Designing a nanobody against ornithine decarboxylase antizyme

A tryptophan, flanked in its strand by a glutamate and a valine, marks this site on ornithine decarboxylase antizyme from Pristionchus pacificus. The binder is a nanobody, and numbering runs sequentially along each chain.

Target: MSSSIVLSNNNSNSNSMSMIGQSPPCCSDVPNTPASEEMTRMVKNVVASWEWVPLGKDKVGIIIPADQDHRQVHKSRFVDLLEFCDETMKVKEVIAVFGRADLTVAAGFPRTLRYVGFRVVAPENFPPTLDATTHFAMTYVV

Starting nanobody: QVQLVESGGGLVQAEGSLRLSCLVSGDVSSALLMGWYRQAPGKQREFVARIYALGEINYADSVRGRFTISKDNSKKTLYLQMGSLQPEDTAVYYCRLLSGTDYWGQGTQVTVSS

Folding the sequences together gives this model.
Amino acid sequence: MSSSIVLSNNNSNSNSMSMIGQSPPCCSDVPNTPASEEMTRMVKNVVASWEWVPLGKDKVGIIIPADQDHRQVHKSRFVDLLEFCDETMKVKEVIAVFGRADLTVAAGFPRTLRYVGFRVVAPENFPPTLDATTHFAMTYVV
Amino acid sequence: QVQLVESGGGLVQAEGSLRLSCLVSGDVSSALLMGWYRQAPGKQREFVARIYALGEINYADSVRGRFTISKDNSKKTLYLQMGSLQPEDTAVYYCRLLSGTDYWGQGTQVTVSS
Repeated sequence: MSSSIVLSNNNSNSNSMSMIGQSPPCCSDVPNTPASEEMTRMVKNVVASWEWVPLGKDKVGIIIPADQDHRQVHKSRFVDLLEFCDETMKVKEVIAVFGRADLTVAAGFPRTLRYVGFRVVAPENFPPTLDATTHFAMTYVV
Repeated sequence: QVQLVESGGGLVQAEGSLRLSCLVSGDVSSALLMGWYRQAPGKQREFVARIYALGEINYADSVRGRFTISKDNSKKTLYLQMGSLQPEDTAVYYCRLLSGTDYWGQGTQVTVSS
């Protein structure tokens, strides 16, 4: 039994609002699923400084430092991560996200991603939560 | 160009409450993730709570039901409301903002006495 997107009621009464009907639930807590916990572990196993974020219904982002050295990337683990995103997380796109500051597209890690099969995302095709003025993105369609 | 300043830490008795604030100088609209982490003496920094740009919130299992993360975009402030505090919650609490660049605050001490 797995629920993908479910608002959870916290069993907390941390001190405030015991009053009935006075305020809406304060947050949308989504319990960690086994898949999301494994996603985090797999991302950190590729490069410890990487992070993942949801970017839409069928999209996840991997946030990569602009100065990422390709020699520090565990390539077989990266391939395993992409397969996990497809087979278990059921996403359709894995988006590598960089800050534009100090990014070298032609010779830096983006070039390595092109050989893996990532393609540049044009600004007009950015997911709504990515700001094309501050981010550079490449997508891998699984 | 983004700076994070935590406040609201202090000494509190067990079962007490504190509200941490993280004031962001800079543009929060590009944030992909904002969150709270903590580090107790002699331990590694650990995840506490995060909120994604899409609105999804996650908590560490050790704080679920006791802590609440929230943000106020008009005040450029991230909050952590901590309730039912226990001595094990004693740590330096750090605010984080990830926008491509990974920004961390200086930390604020929370000490929970029995």

All structures and effects on binding here are a model's predictions, not measurements. Each mutant is made from the working design, the best so far, and compared with it.

1. What does L32I/N58K/L98Y do? The binder's Leu32 rests on target Ile63 and Leu130, Asn58 grazes target Asn32, and Leu98 lies against target Glu51 and Ile63. The mutant ranks about the same and is set aside. In a shifted pose, Ile32 adds target Val53, Tyr98 loses target Glu51, and Lys58 makes only glancing contact, so gains and losses may cancel.

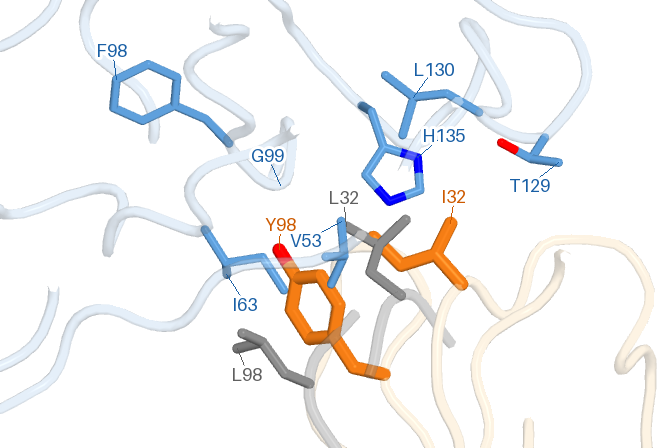
L32I and L98Y near target Val53, Ile63 and Leu130, with old side chains gray, new ones orange and target residues blue. Only one of the repeated predictions is pictured each time, with dashes for its possible hydrogen bonds; the text follows the consensus of the predictions, so the two can differ.

2. How does L54N/N58E fare? Leu54, in the binder's CDR2, nestles against target Pro54, Leu55 and Thr129, while Asn58 skims target Asn32. This mutant ranks far worse, with no reliable pose. A polar amide may suit that largely nonpolar patch poorly, though the pair alone cannot show which substitution matters.

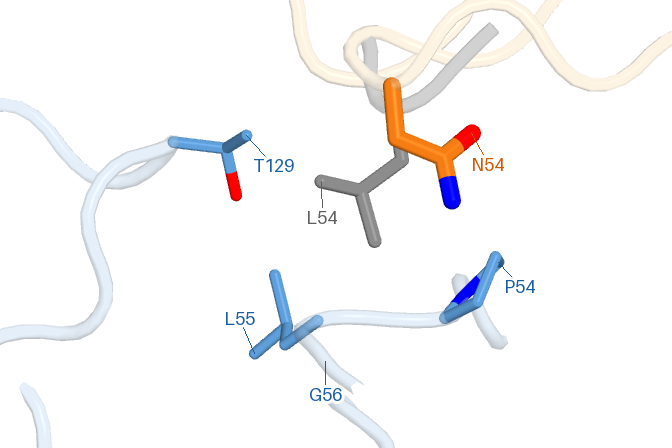
L54N overlaid on the earlier pose, beside target Pro54, Leu55 and Thr129.

3. What follows from Y52K/Y59M/G100E? The binder's Tyr52 covers target Val53 and Pro54, Tyr59 meets target Cys27, and Gly100 brushes target Ile63, Gly99 and His135. The mutant underperforms badly in silico, and the model cannot place it with confidence. Trading a ring for a charge over nonpolar surface is one possible cause.

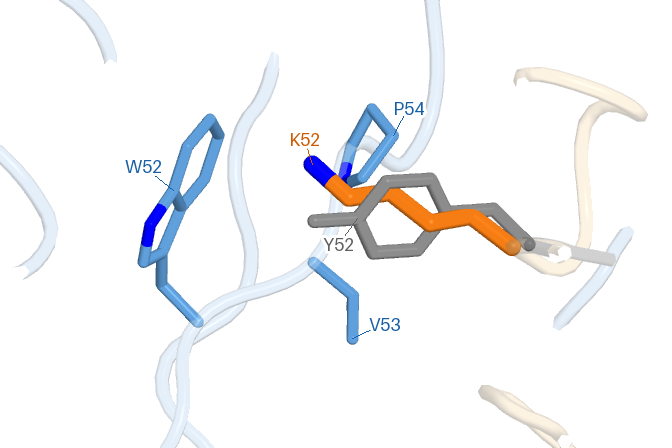
Y52K overlaid on the earlier pose, beside target Trp52, Val53 and Pro54.

4. Where does L33V/R96Y/S99N land? The binder's Leu33 touches target Val53, Arg96 forms a salt bridge with target Glu51, and Ser99 has a backbone hydrogen bond to target His135. It ranks far worse, without a dependable pose. Tyrosine cannot replace arginine's charge, which may explain part of the drop.

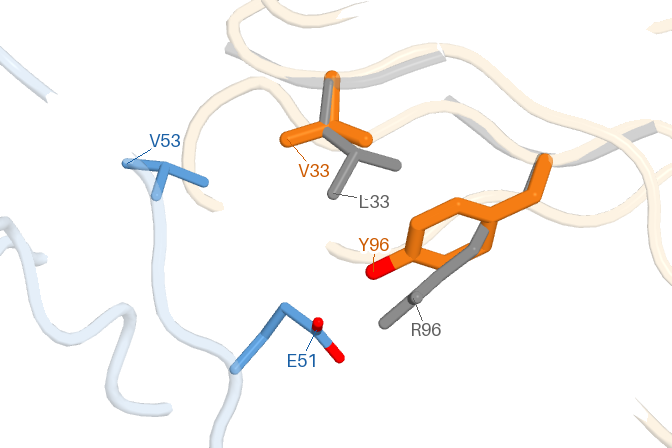
R96Y and L33V overlaid on the earlier pose, near target Glu51 and Val53.

5. And Y52H/Y59L/L98I? These replace binder side chains lying on target Val53 and Pro54, on Cys27, and on Glu51 and Ile63, respectively. The result ranks far worse, and its placement is uncertain. Histidine is smaller and more polar than tyrosine and may cover the strand less well, but any of the substitutions could be responsible.

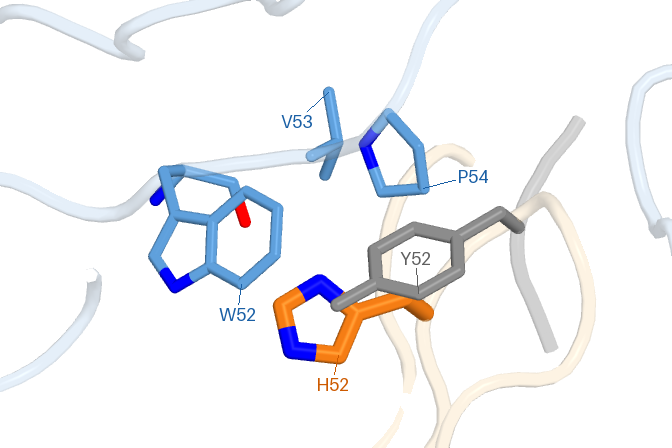
Y52H beside target Trp52, Val53 and Pro54.

6. What comes of Y52F/I57R? The binder's Tyr52 sits on target Val53 and Pro54, and Ile57 hardly reaches target Cys27. The ranking is essentially unchanged, so the working design stays. As the pose shifts, Phe52 adds target Trp52, while Arg57 hydrogen-bonds to target Ser28 and pairs with Asp29. The tyrosine hydroxyl seems dispensable, and the contacts do not explain why the new bonds bring no gain.

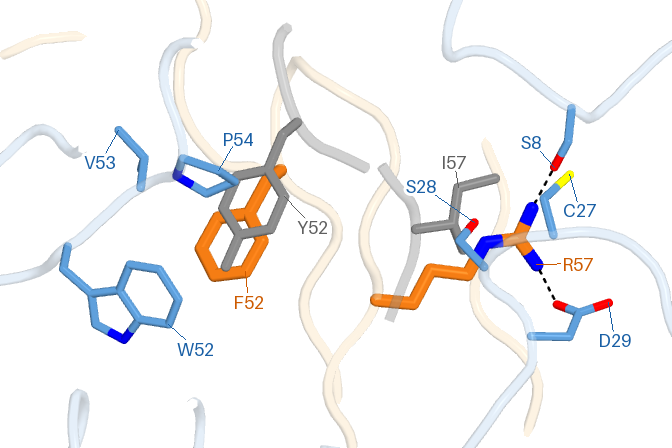
I57R and Y52F near target Ser28, Asp29, Trp52 and Val53.

7. How does Y52F/A53V/N58E compare? Alongside the binder's Tyr52 on the strand, Ala53 touches target Thr129 and Asn58 grazes target Asn32. This mutant ranks better and becomes the working design. The pose shifts: Phe52 reaches target Trp52, Val53 adds target Ser3, and Glu58 leans on target Asn32 and hydrogen-bonds to Ser36. The binder's Arg50 also gains a hydrogen bond to target Thr40, and its Asp27 escapes the like charge of target Asp131. These changes plausibly share the credit.

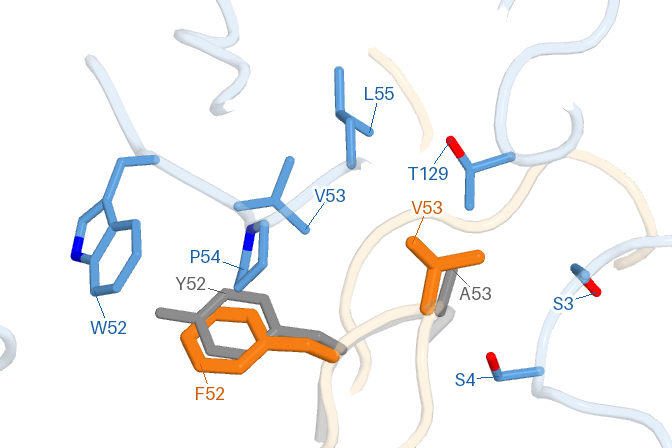
Y52F and A53V near target Ser3, Trp52, Pro54 and Thr129.

8. What about M34F/V53M? The binder's Met34 has no lasting target contact, while Val53 meets target Ser3 and Thr129. In silico the mutant underperforms by a wide margin, and no trustworthy pose emerges. Methionine may be too long for its spot, or phenylalanine may disturb the nanobody's core.

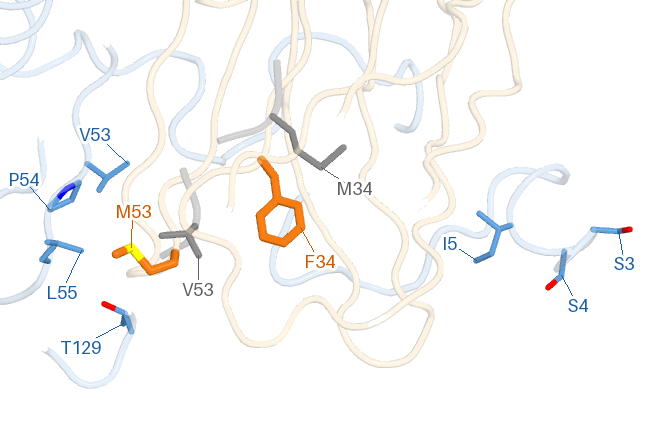
V53M and M34F, with target Ser3, Leu55 and Thr129.

9. What happens with V28E/S29W in CDR1? The binder's Val28 makes no consistent target contact, and Ser29 has a backbone hydrogen bond to target Ser3. The mutant ranks far worse and cannot be placed reliably. Added charge and bulk might reshape the loop, but the contacts do not settle this.

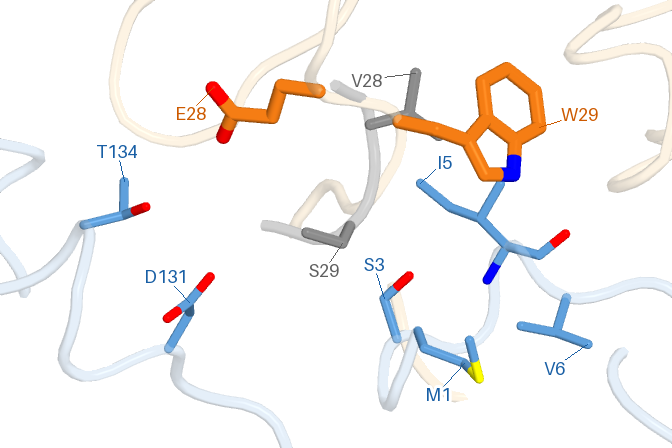
S29W and V28E overlaid on the earlier pose, near target Ser3, Asp131 and Thr134.

10. How does S30Q/G100N turn out? The binder's Ser30 rests on target Asp131 and Thr134, and Gly100 skims target Ile63 and Gly99. It ranks far worse, in a different pose. Gln30 now hydrogen-bonds to the backbone of target Leu103 and Val105, and Asn100 just reaches target Arg100. The larger side chains may fit the original arrangement poorly.

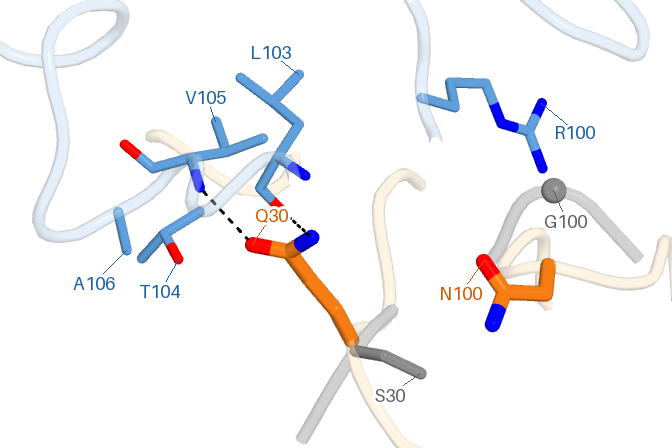
S30Q and G100N, with the old binder overlaid on the new pose, near target Arg100, Leu103 and Val105.

11. What is the effect of R50T/E56Y/E58H? The binder's Arg50 bonds with target Thr40 and Glu51, Glu56 brushes target Pro54, and Glu58 engages target Asn32 and Ser36. The mutant underperforms heavily in silico and docks differently. Tyr56 lies on target Pro54 and His58 on target Val30 and Trp52, but Thr50 scarcely reaches target Glu51. The new packing apparently cannot replace the lost polar bonds.

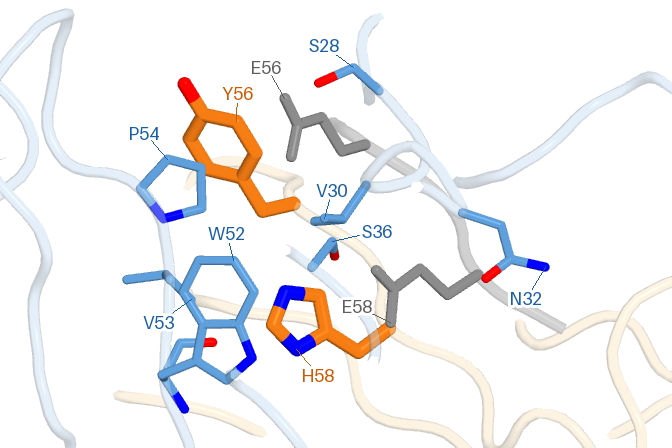
E58H and E56Y near target Val30, Trp52 and Pro54.

12. What does R50G do alone? It removes the binder side chain that hydrogen-bonds to target Thr40 and pairs with Glu51. The mutant ranks far worse, with no credible pose. This isolates Arg50 as important, probably for its reach and positive charge, which threonine also lacks.

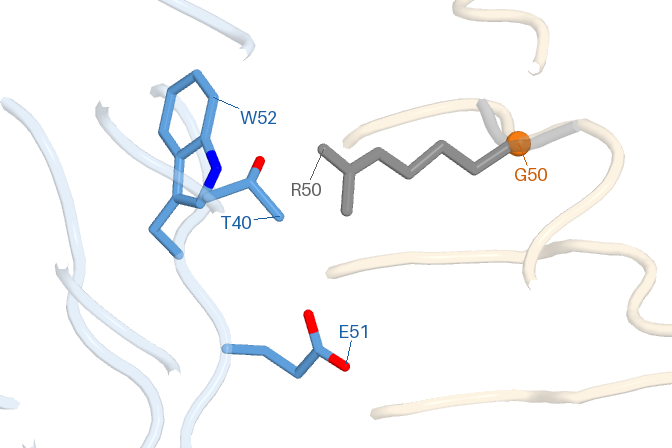
R50G overlaid on the earlier pose, near target Thr40, Glu51 and Trp52.

13. How about G100A? The binder's Gly100, in CDR3, only grazes target Ile63 and Gly99. The mutant outperforms the working design in silico and replaces it. Ala100 settles against target Gly99, and in the shifted pose the binder's Arg64 gains a salt bridge with target Glu37, though some packing elsewhere is lost. A methyl group may fill a small gap or steady the loop.

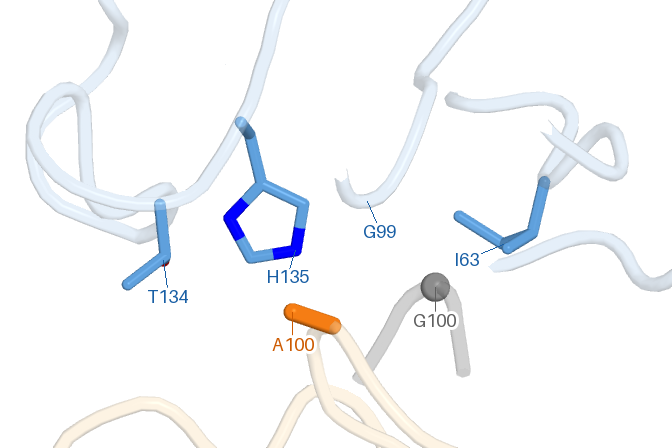
G100A near target Ile63, Gly99 and His135.

14. What does L54N do by itself? The binder's Leu54 now spans target Pro54, Leu55, Gly56 and Thr129. This mutant ranks far worse. The pose shifts, and of those partners Asn54 keeps only Pro54. Lost nonpolar packing is the likely reason, and it could also account for mutant 2.

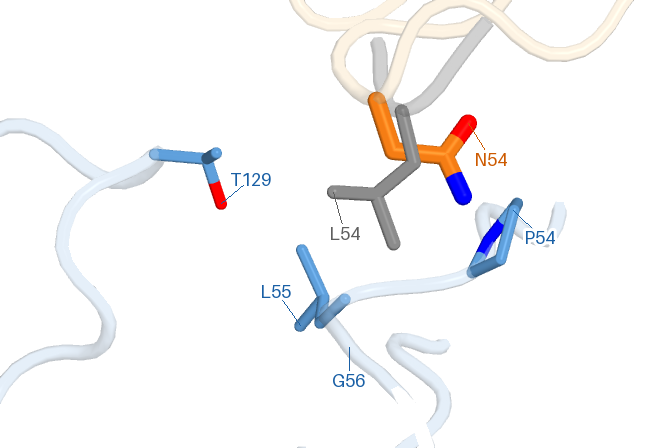
L54N beside target Pro54, Leu55, Gly56 and Thr129.

15. Where does E56F/R96F/A100T rank? The binder's Glu56 skims target Pro54, Arg96 pairs with target Glu51, and Ala100 touches target Gly99. It ranks far worse, leaving the pose unresolved. As in mutant 4, a ring replaces Arg96, which points to the salt bridge without isolating it.

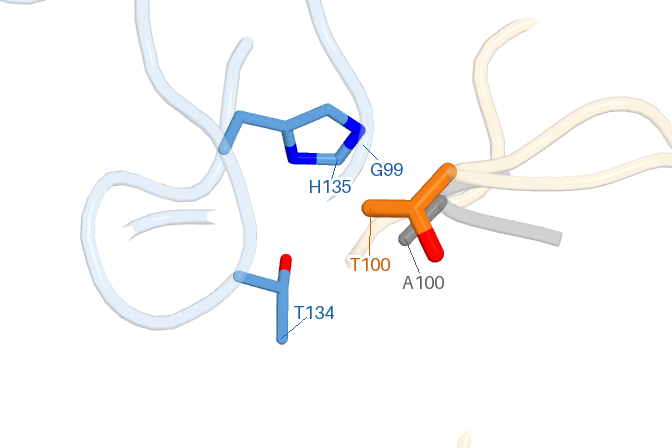
A100T overlaid on the earlier pose, near target Gly99, Thr134 and His135.

16. What results from V28I/L33I? The binder's Val28 has no stable target contact, and Leu33 now lies against target Glu51. The mutant ranks better and is carried forward. Ile28 still lacks a steady partner, and Ile33 only brushes target Glu51, Trp52, Val53 and Ile63. The contacts do not explain the gain, though a better-supported CDR1 is possible.

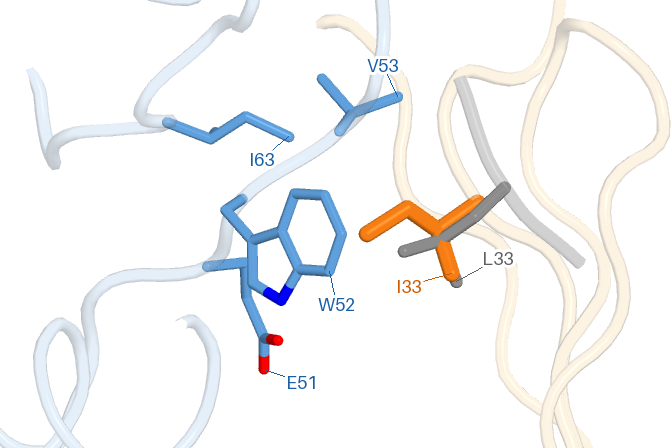
L33I near target Glu51, Trp52, Val53 and Ile63.

The best design overall carries V28I/L33I/Y52F/A53V/N58E/G100A. It ranks far better than the start, and its interface is predicted with confidence.

Final nanobody: QVQLVESGGGLVQAEGSLRLSCLVSGDISSALIMGWYRQAPGKQREFVARIFVLGEIEYADSVRGRFTISKDNSKKTLYLQMGSLQPEDTAVYYCRLLSATDYWGQGTQVTVSS

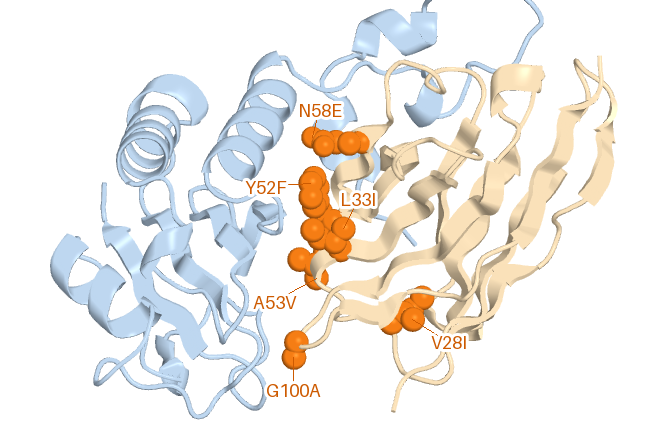
The final complex, with the target pale blue, the binder pale orange and side chains that differ from the start as orange spheres.

What does this target want? The predictions favor nonpolar cover along its Trp52 to Gly56 stretch, supplied by the binder's Phe52 and Leu54, with a compact Val53 against target Thr129. They favor positive charge at target Glu51, from binder Arg50 and, less certainly, Arg96. Hydrophobic side chains at binder positions 32 and 98 cover target Ile63, and alanine suits position 100 beside target Gly99 and His135. Polar contacts complete the modelled interface: binder Glu58 with target Ser36, and binder Arg64 with target Asn32 and Glu37.

The clearest things to avoid in these predictions are removing the binder's Arg50 and putting asparagine in place of its Leu54. Lysine or histidine at 52, an aromatic ring at 96 and anything larger than alanine at 100 are also suspect, although each appears only alongside other substitutions.